Engineer: What is the target, and where does the binder sit?

Analyst: It is a protein, or possibly one domain, from the Pseudomonas prophage PssSM-02. A nanobody covers a mostly helical patch on it. All structures and binding outcomes here come from prediction, not measurement.

Engineer: The target sequence is: MDDLIQGLDGPRTAQQELFYDLEDAAAVIGWSVVELTAMAASGRTPDEAVTLMKICALLAAQQEKIGAYANEAKDKRIVRI

The starting nanobody, where all edits fall, is: QVQLVEYGGGSVQAGGYLRLSCVASGSISSLVVSGWYRQAPGKERELVASIVNKNITVYADSVKGRFTISRDNAKNTVYLQMNSLKPEDTAVYYCAADSDVFSPSVYWGQGTQVTVSS

Structure prediction before any mutation:
């Protein structure tokens, strides 16, 4: 009845699936920050550059939060109804 | 209300260096987004460098490898180390910062002149 956690071939638990999904989301956010900072570097007005960097700040804050949730999922501290 | 004051501008020979400081004061708990912009005579103000957190930086292509932005959050101060200065770096340098990502307000300093002679 319980999933086997020890094997590479075993099915993923809900918490393992959540962990990997959160890690994937954090990676997308990280890549977005890289691309947005590159856009701010040239061909932008000062207002556009500031706006892009503010968006990067918001994304970085969400990435940090998602990383904390991923750790909770890895530690099996998140439960679905 | 936030006030930004730039320090460290001046005149220098090509190949020289300068370090600019931007000190934030007023009703601010921390800087969220900080940056340096410059305006040469007859040109529009352009991004030089910007920093979010300690690790997220961006530089204009024209200054990459020569300029370094950093931040000391304890002093509410943003620095721009300017090495290998060229005459085309001559401009008024402005500090900009935002203390609240969700506010539309951006605060600007009065500017400091940097002059690089050949």
């Amino acid at each position: 009845m319980d999933d086997l956690i020890q094997g590479l071939d075993g099915p993923r638990t809900a918490q393992q699936e959540l962990f990997y999904d959160l890690e994937d989301a954090a990676a997308v956010i990280g890549w977005s920050v890289v691309e947005l900072t590159a856009m701010a570097a040239s061909g932008r007005t000062p207002d556009e550059a500031v706006t892009l960097m503010k968006i990067c700040a918001l994304l970085a804050a969400q990435q940090e939060k998602i990383g904390a949730y991923a750790n909770e999922a890895k530690d099996k501290r998140i439960v679905r109804i | 209300q936030v006030q930004l004051v730039e320090y460290g501008g001046g005149s220098v020979q090509a190949g020289g260096y300068l370090r600019l400081s931007c000190v934030a004061s007023g009703s601010i708990s921390s800087l969220v987004v900080s940056g340096w912009y410059r305006q040469a005579p007859g040109k529009e103000r352009e991004l030089v460098a910007s920093i979010v957190n300690k690790n997220i930086t961006v530089y204009a292509d024209s200054v990459k490898g020569r300029f370094t932005i950093s931040r000391d959050n304890a002093k509410n101060t943003v620095y721009l180390q300017m090495n290998s200065l060229k005459p085309e770096d001559t401009a008024v340098y402005y500090c900009a910062a935002d203390s609240d990502v969700f506010s539309p307000s951006v605060y600007w300093g009065q500017g400091t002149q940097v002059t690089v002679s050949s």

Numbering is sequential along each chain, not by an antibody scheme. Binder Ile56 in CDR2 touches target Val33, and binder Val106 in CDR3 touches target Val50. Does the mutant with Ile56 to Leu and Val106 to Asp lose affinity?

Analyst: Yes, predicted affinity drops, and no reliable pose emerges. A charge beside nonpolar target Val50 may be costly, though the pairing obscures the cause.

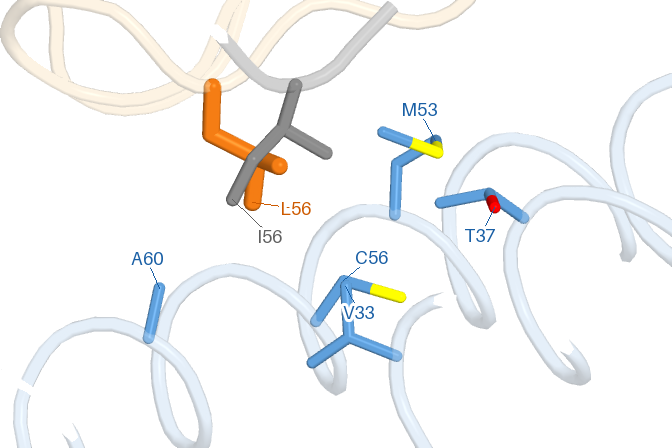
Ile56 to Leu near target Val33 and Thr37, with the old side chain gray, the new orange and target residues blue. Here and below, any dashes link polar atoms that lie close in one sampled model; the description keeps to bonds found in a majority of the models.

Engineer: Binder Asp98 in CDR3 makes a salt bridge with target Lys54, to which binder Ser103's backbone hydrogen-bonds. Does Asp98 to Leu with Ser103 to Met bind more poorly, as my colleague thinks?

Analyst: Yes, the prediction agrees, and the pose is uncertain. Leucine cannot balance the lysine's charge, which plausibly contributes.

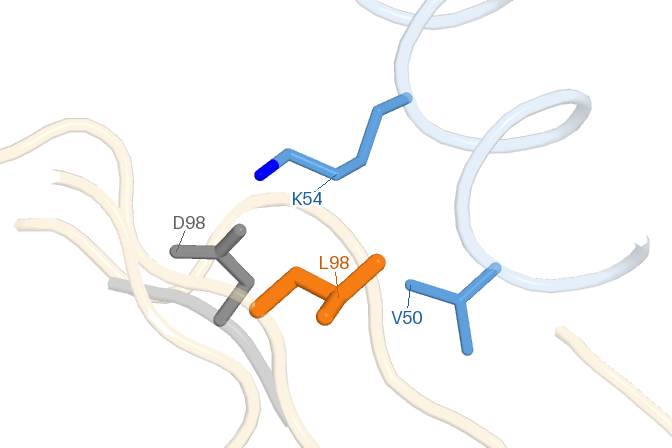
Asp98 to Leu, overlaid on the earlier pose, beside target Val50 and Lys54.

Engineer: In CDR3, binder Val101 touches target Lys54 and Leu58, its backbone bonding to the lysine, which binder Pro104 only grazes. Does Val101 to Pro with Pro104 to Ser tighten or loosen the complex?

Analyst: It tightens the modelled complex, giving the best design so far, on which the next edits build. Pro101 touches only target Leu58, and Ser104 has no stable partner. Contacts don't explain the gain; the edits may reshape CDR3 favorably.

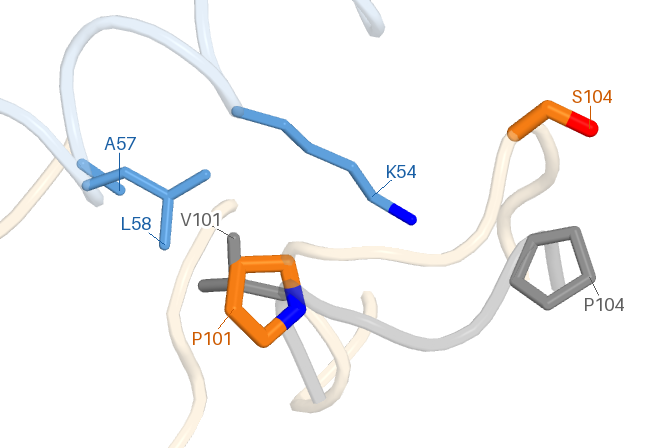
Val101 to Pro and Pro104 to Ser, with target Lys54, Ala57 and Leu58.

Engineer: Binder Val33 in CDR1 rests on target Met53 and Lys54, and binder Phe102 in CDR3 on target Leu58. What happens with Val33 to Asp and Phe102 to Val?

Analyst: Predicted binding falls sharply, with no trustworthy pose. Burying a charge, losing the aromatic ring, or both could be responsible.

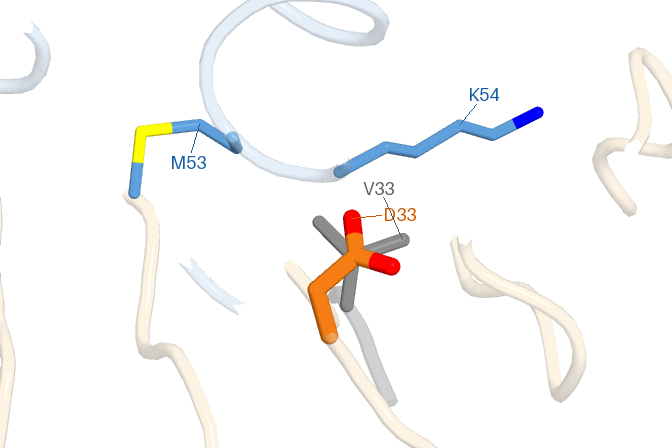
Binder Val33 to Asp, beside target Met53 and Lys54.

Engineer: Binder Val52 in CDR2 meets target Met53 and Ala57, while the backbone of binder Ser105 in CDR3 bonds to target Lys54. Does Val52 to Pro with Ser105 to Pro cost affinity?

Analyst: Yes, much predicted affinity is lost, and placement is uncertain. Proline restricts the backbone and removes its amide hydrogen, so either loop might distort.

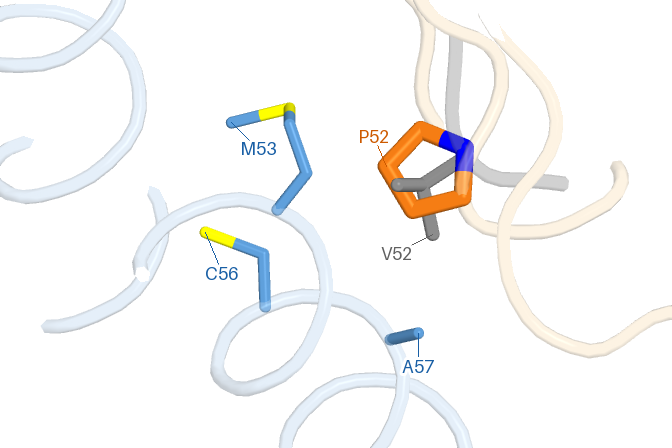
Val52 to Pro, with target Met53, Cys56 and Ala57.

Engineer: Binder Pro101 and Phe102 both lean on target Leu58. My colleague expects weaker binding from Pro101 to Ile with Phe102 to Tyr. Do you?

Analyst: Yes, it is predicted to be weaker than the best design so far. Both still reach target Leu58, and Ile101 adds target Lys54, but binder Leu47 leaves target Ala49 and binder Ser105 loses its hydrogen bond. The branched isoleucine may shift the loop.

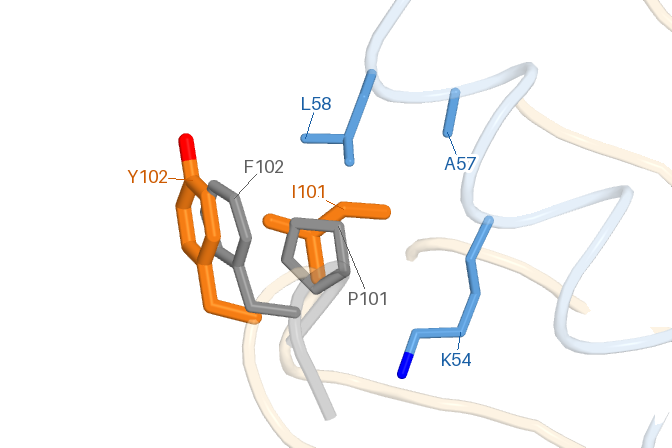
Pro101 to Ile and Phe102 to Tyr, near target Lys54, Ala57 and Leu58.

Engineer: Binder Ser34 in CDR1 and Thr57 in CDR2 lack consistent target contacts. Does Ser34 to Ile with Thr57 to Leu tighten or loosen things?

Analyst: The modelled complex tightens, and both edits carry forward. Neither new residue steadily touches the target, but binder Leu47 gains target Met53 and binder Asn53 engages target Ala57, while binder Ser105's bond disappears. The benefit seems indirect, perhaps through loop positioning.

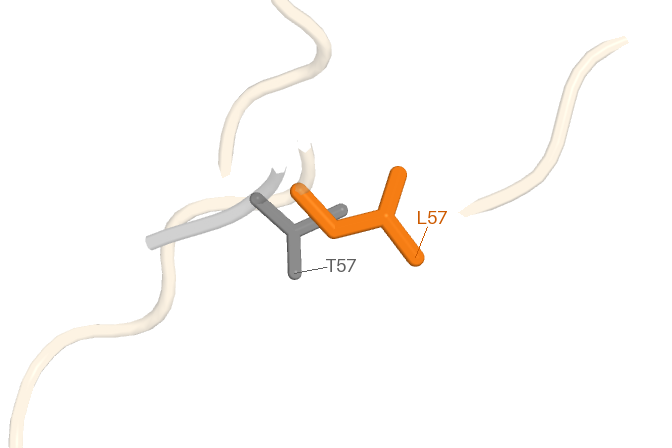
Thr57 to Leu, with no target residue close enough to draw.

Engineer: Binder Val32 in CDR1 lies against target Lys54, and the backbone of binder Asp100 in CDR3 hydrogen-bonds to it. What happens with Val32 to Tyr and Asp100 to Trp?

Analyst: Predicted binding decreases greatly, and the nanobody cannot be placed reliably. Two large rings may crowd the lysine, and losing a nearby negative charge could add to the cost.

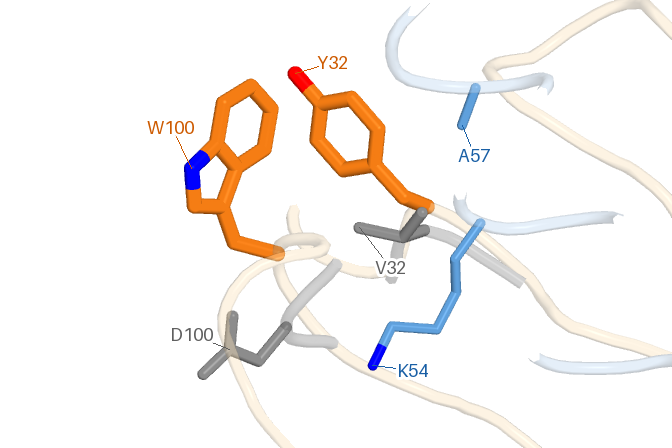
Val32 to Tyr and Asp100 to Trp, near target Lys54 and Ala57.

Engineer: Returning to the binder pair on target Leu58, does the mutant with Pro101 to Ser and Phe102 to Tyr lose affinity?

Analyst: No, predicted affinity stays about level, and neither edit is kept. Both residues still touch that leucine, suggesting a compact residue followed by an aromatic ring suffices.

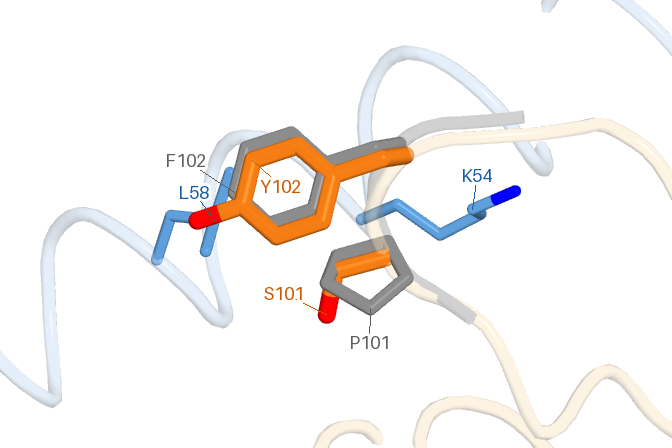
Pro101 to Ser and Phe102 to Tyr, beside target Lys54 and Leu58.

Engineer: Binder Asn53 in CDR2 touches target Ala57 and hydrogen-bonds to its backbone. Is my colleague correct that Asn53 to Gly binds more poorly?

Analyst: No, it is predicted to bind more strongly and becomes the best design so far. Glycine only brushes target Ala57, but the binder's own Lys54 gains a salt bridge with target Glu64. A smaller, more flexible neighbor may let that lysine reach its partner.

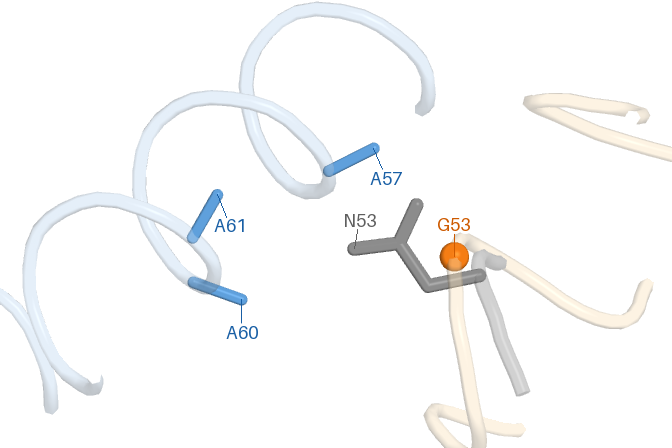
Asn53 to Gly, with target Ala57, Ala60 and Ala61.

Engineer: Binder Gly53 now skims target Ala57, and binder Tyr59, also in CDR2, just reaches target Ala41. Does Gly53 to Asn with Tyr59 to Trp tighten or loosen the complex?

Analyst: It loosens the modelled complex greatly. Asn53 recovers its contacts with target Ala57, the bridge to target Glu64 vanishes, and Trp59 still only grazes target Ala41. The bridge seems worth more than the hydrogen bond, though tryptophan may share the blame.

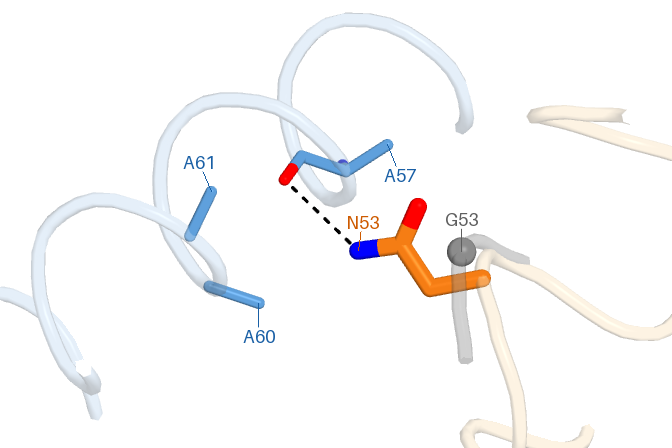
Gly53 to Asn, with target Ala57, Ala60 and Ala61.

Engineer: Binder Val58 in CDR2 sits among target Thr37, Ala41 and Met53, and binder Pro101 rests on target Leu58. What happens with Val58 to Tyr and Pro101 to Glu?

Analyst: Computed binding drops steeply, leaving no dependable pose. Tyrosine may be too big for valine's space, and a charged glutamate may suit the nonpolar leucine poorly.

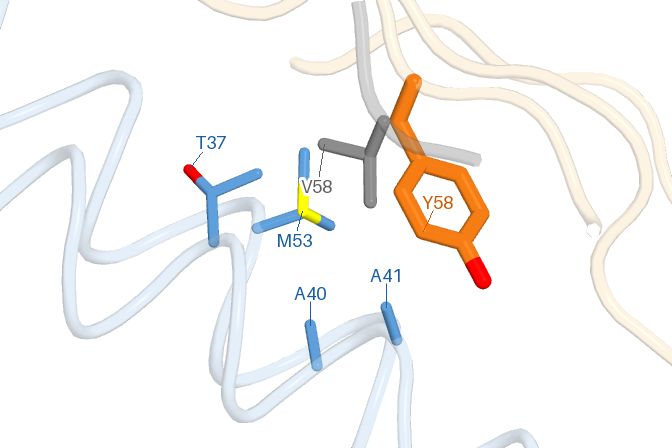
Val58 to Tyr, near target Thr37, Ala40, Ala41 and Met53.

Engineer: Binder Val52 now contacts target Met53, Cys56 and Ala57. Does the Val52 to Tyr mutant lose affinity?

Analyst: Yes, the predicted loss is large, and the pose is unresolved. This valine fits closely against the helix, where there is probably no room for an aromatic ring.

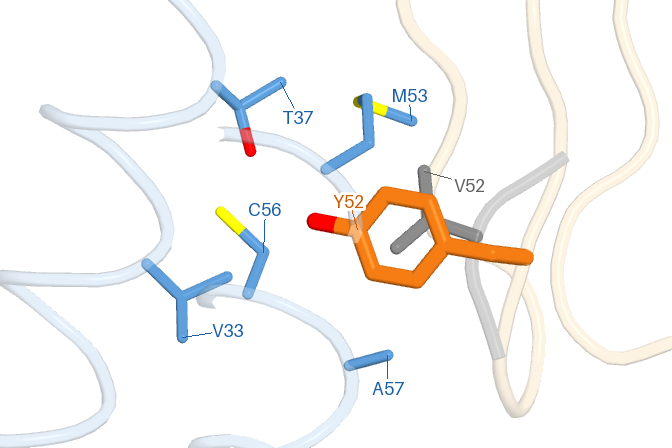
Val52 to Tyr, facing target Met53, Cys56 and Ala57.

Engineer: Binder Ile56 now only lightly touches target Val33, Thr37, Cys56 and Ala60. My colleague thinks Ile56 to Leu alone weakens binding. What is your opinion?

Analyst: Predicted binding is comparable, and isoleucine stays. Leu56 settles against target Val33 and Thr37, and binder Asp61 gains a backbone hydrogen bond with target Ala41, which binder Val58 no longer touches. These shifts may cancel. That hints that Val106 to Asp drives the earlier paired loss, although the surrounding design differs.

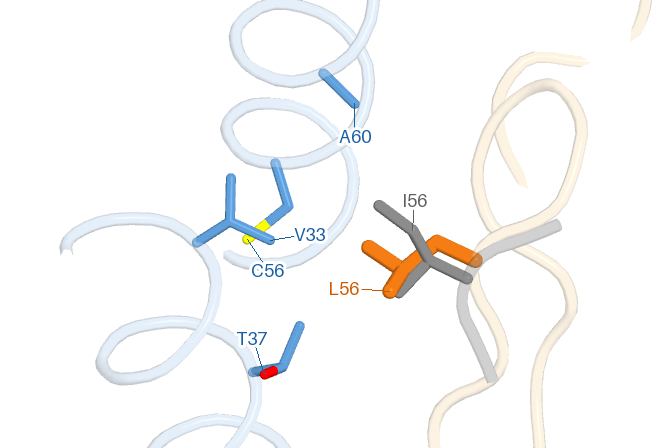
Ile56 to Leu, with target Val33, Thr37, Cys56 and Ala60.

Engineer: Binder Phe102 lies on target Leu58, and binder Ser104 grazes target Lys54. Does Phe102 to Tyr with Ser104 to Pro tighten or loosen the complex?

Analyst: Neither; the modelled complex is about unchanged, and the edits are not kept. Both new residues make the same contacts as before. Either ring seems acceptable, and the earlier CDR3 gain may owe more to replacing Val101 than Pro104.

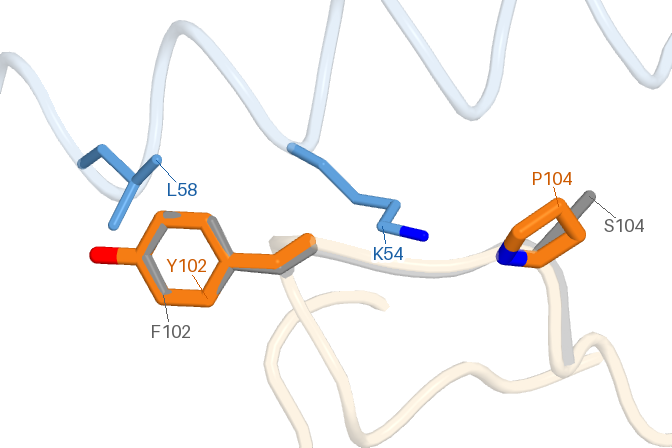
Phe102 to Tyr and Ser104 to Pro, near target Lys54 and Leu58.

Engineer: With binder Val52 against target Met53, Cys56 and Ala57, what happens if I introduce Val52 to Leu?

Analyst: Predicted binding decreases sharply, and no convincing pose appears. Leucine is also nonpolar and just one carbon larger, so size and branching probably matter here as well as hydrophobicity.

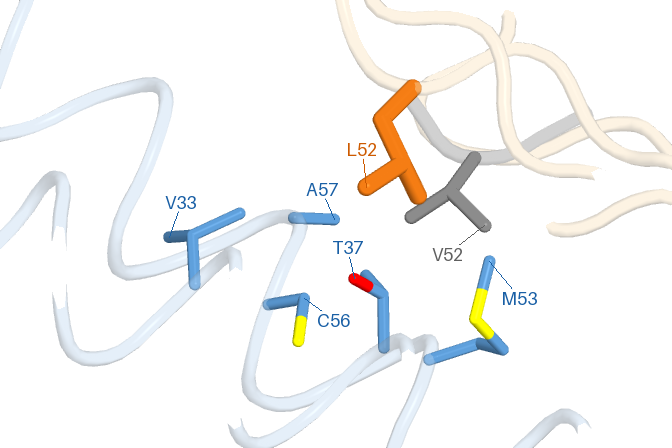
Val52 to Leu, beside target Met53, Cys56 and Ala57.

Engineer: Which design is best overall?

Analyst: The one carrying Ser34 to Ile, Asn53 to Gly, Thr57 to Leu, Val101 to Pro and Pro104 to Ser. It is predicted to bind far better than the start, with moderate confidence in its interface.

Its sequence is: QVQLVEYGGGSVQAGGYLRLSCVASGSISSLVVIGWYRQAPGKERELVASIVGKNILVYADSVKGRFTISRDNAKNTVYLQMNSLKPEDTAVYYCAADSDPFSSSVYWGQGTQVTVSS

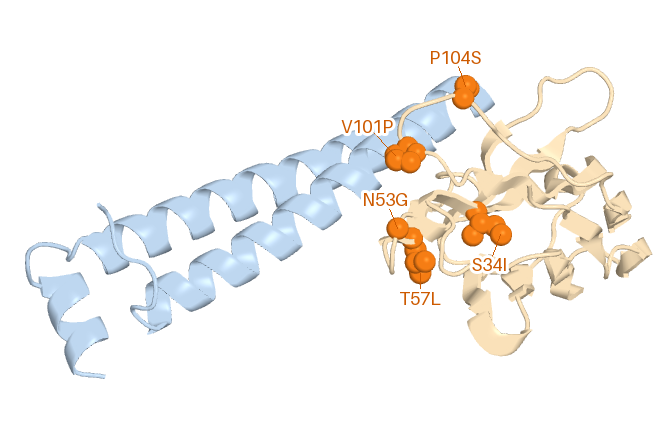
The whole final complex, with the target pale blue, the binder pale orange and side chains that differ from the start as orange spheres.

Engineer: What does this target want from a binder?

Analyst: The predictions favor close, mostly nonpolar cover for target Met53, supplied by binder Val33, Leu47, Ser50, Val52 and Val58. Target Lys54 is paired with the negative charge of binder Asp98 and the backbones of Asp100 and Ser103, with Val32 alongside. Target Leu58 suits a compact proline or serine at binder position 101 and an aromatic ring at 102. The binder's framework Tyr37, Arg45 and Trp108 surround target Pro46, while its Val106 covers target Val50.

They also favor glycine at binder position 53, which appears to let binder Lys54 reach target Glu64, and the binder's Ile34 and Leu57 together, probably as indirect support. The clearest thing to avoid is enlarging binder Val52. Less certainly, since those edits come in pairs, they disfavor negative charges at binder positions 33, 101 and 106, bulky rings at 32, 58 and 100, proline at 52 or 105, and losing Asp98.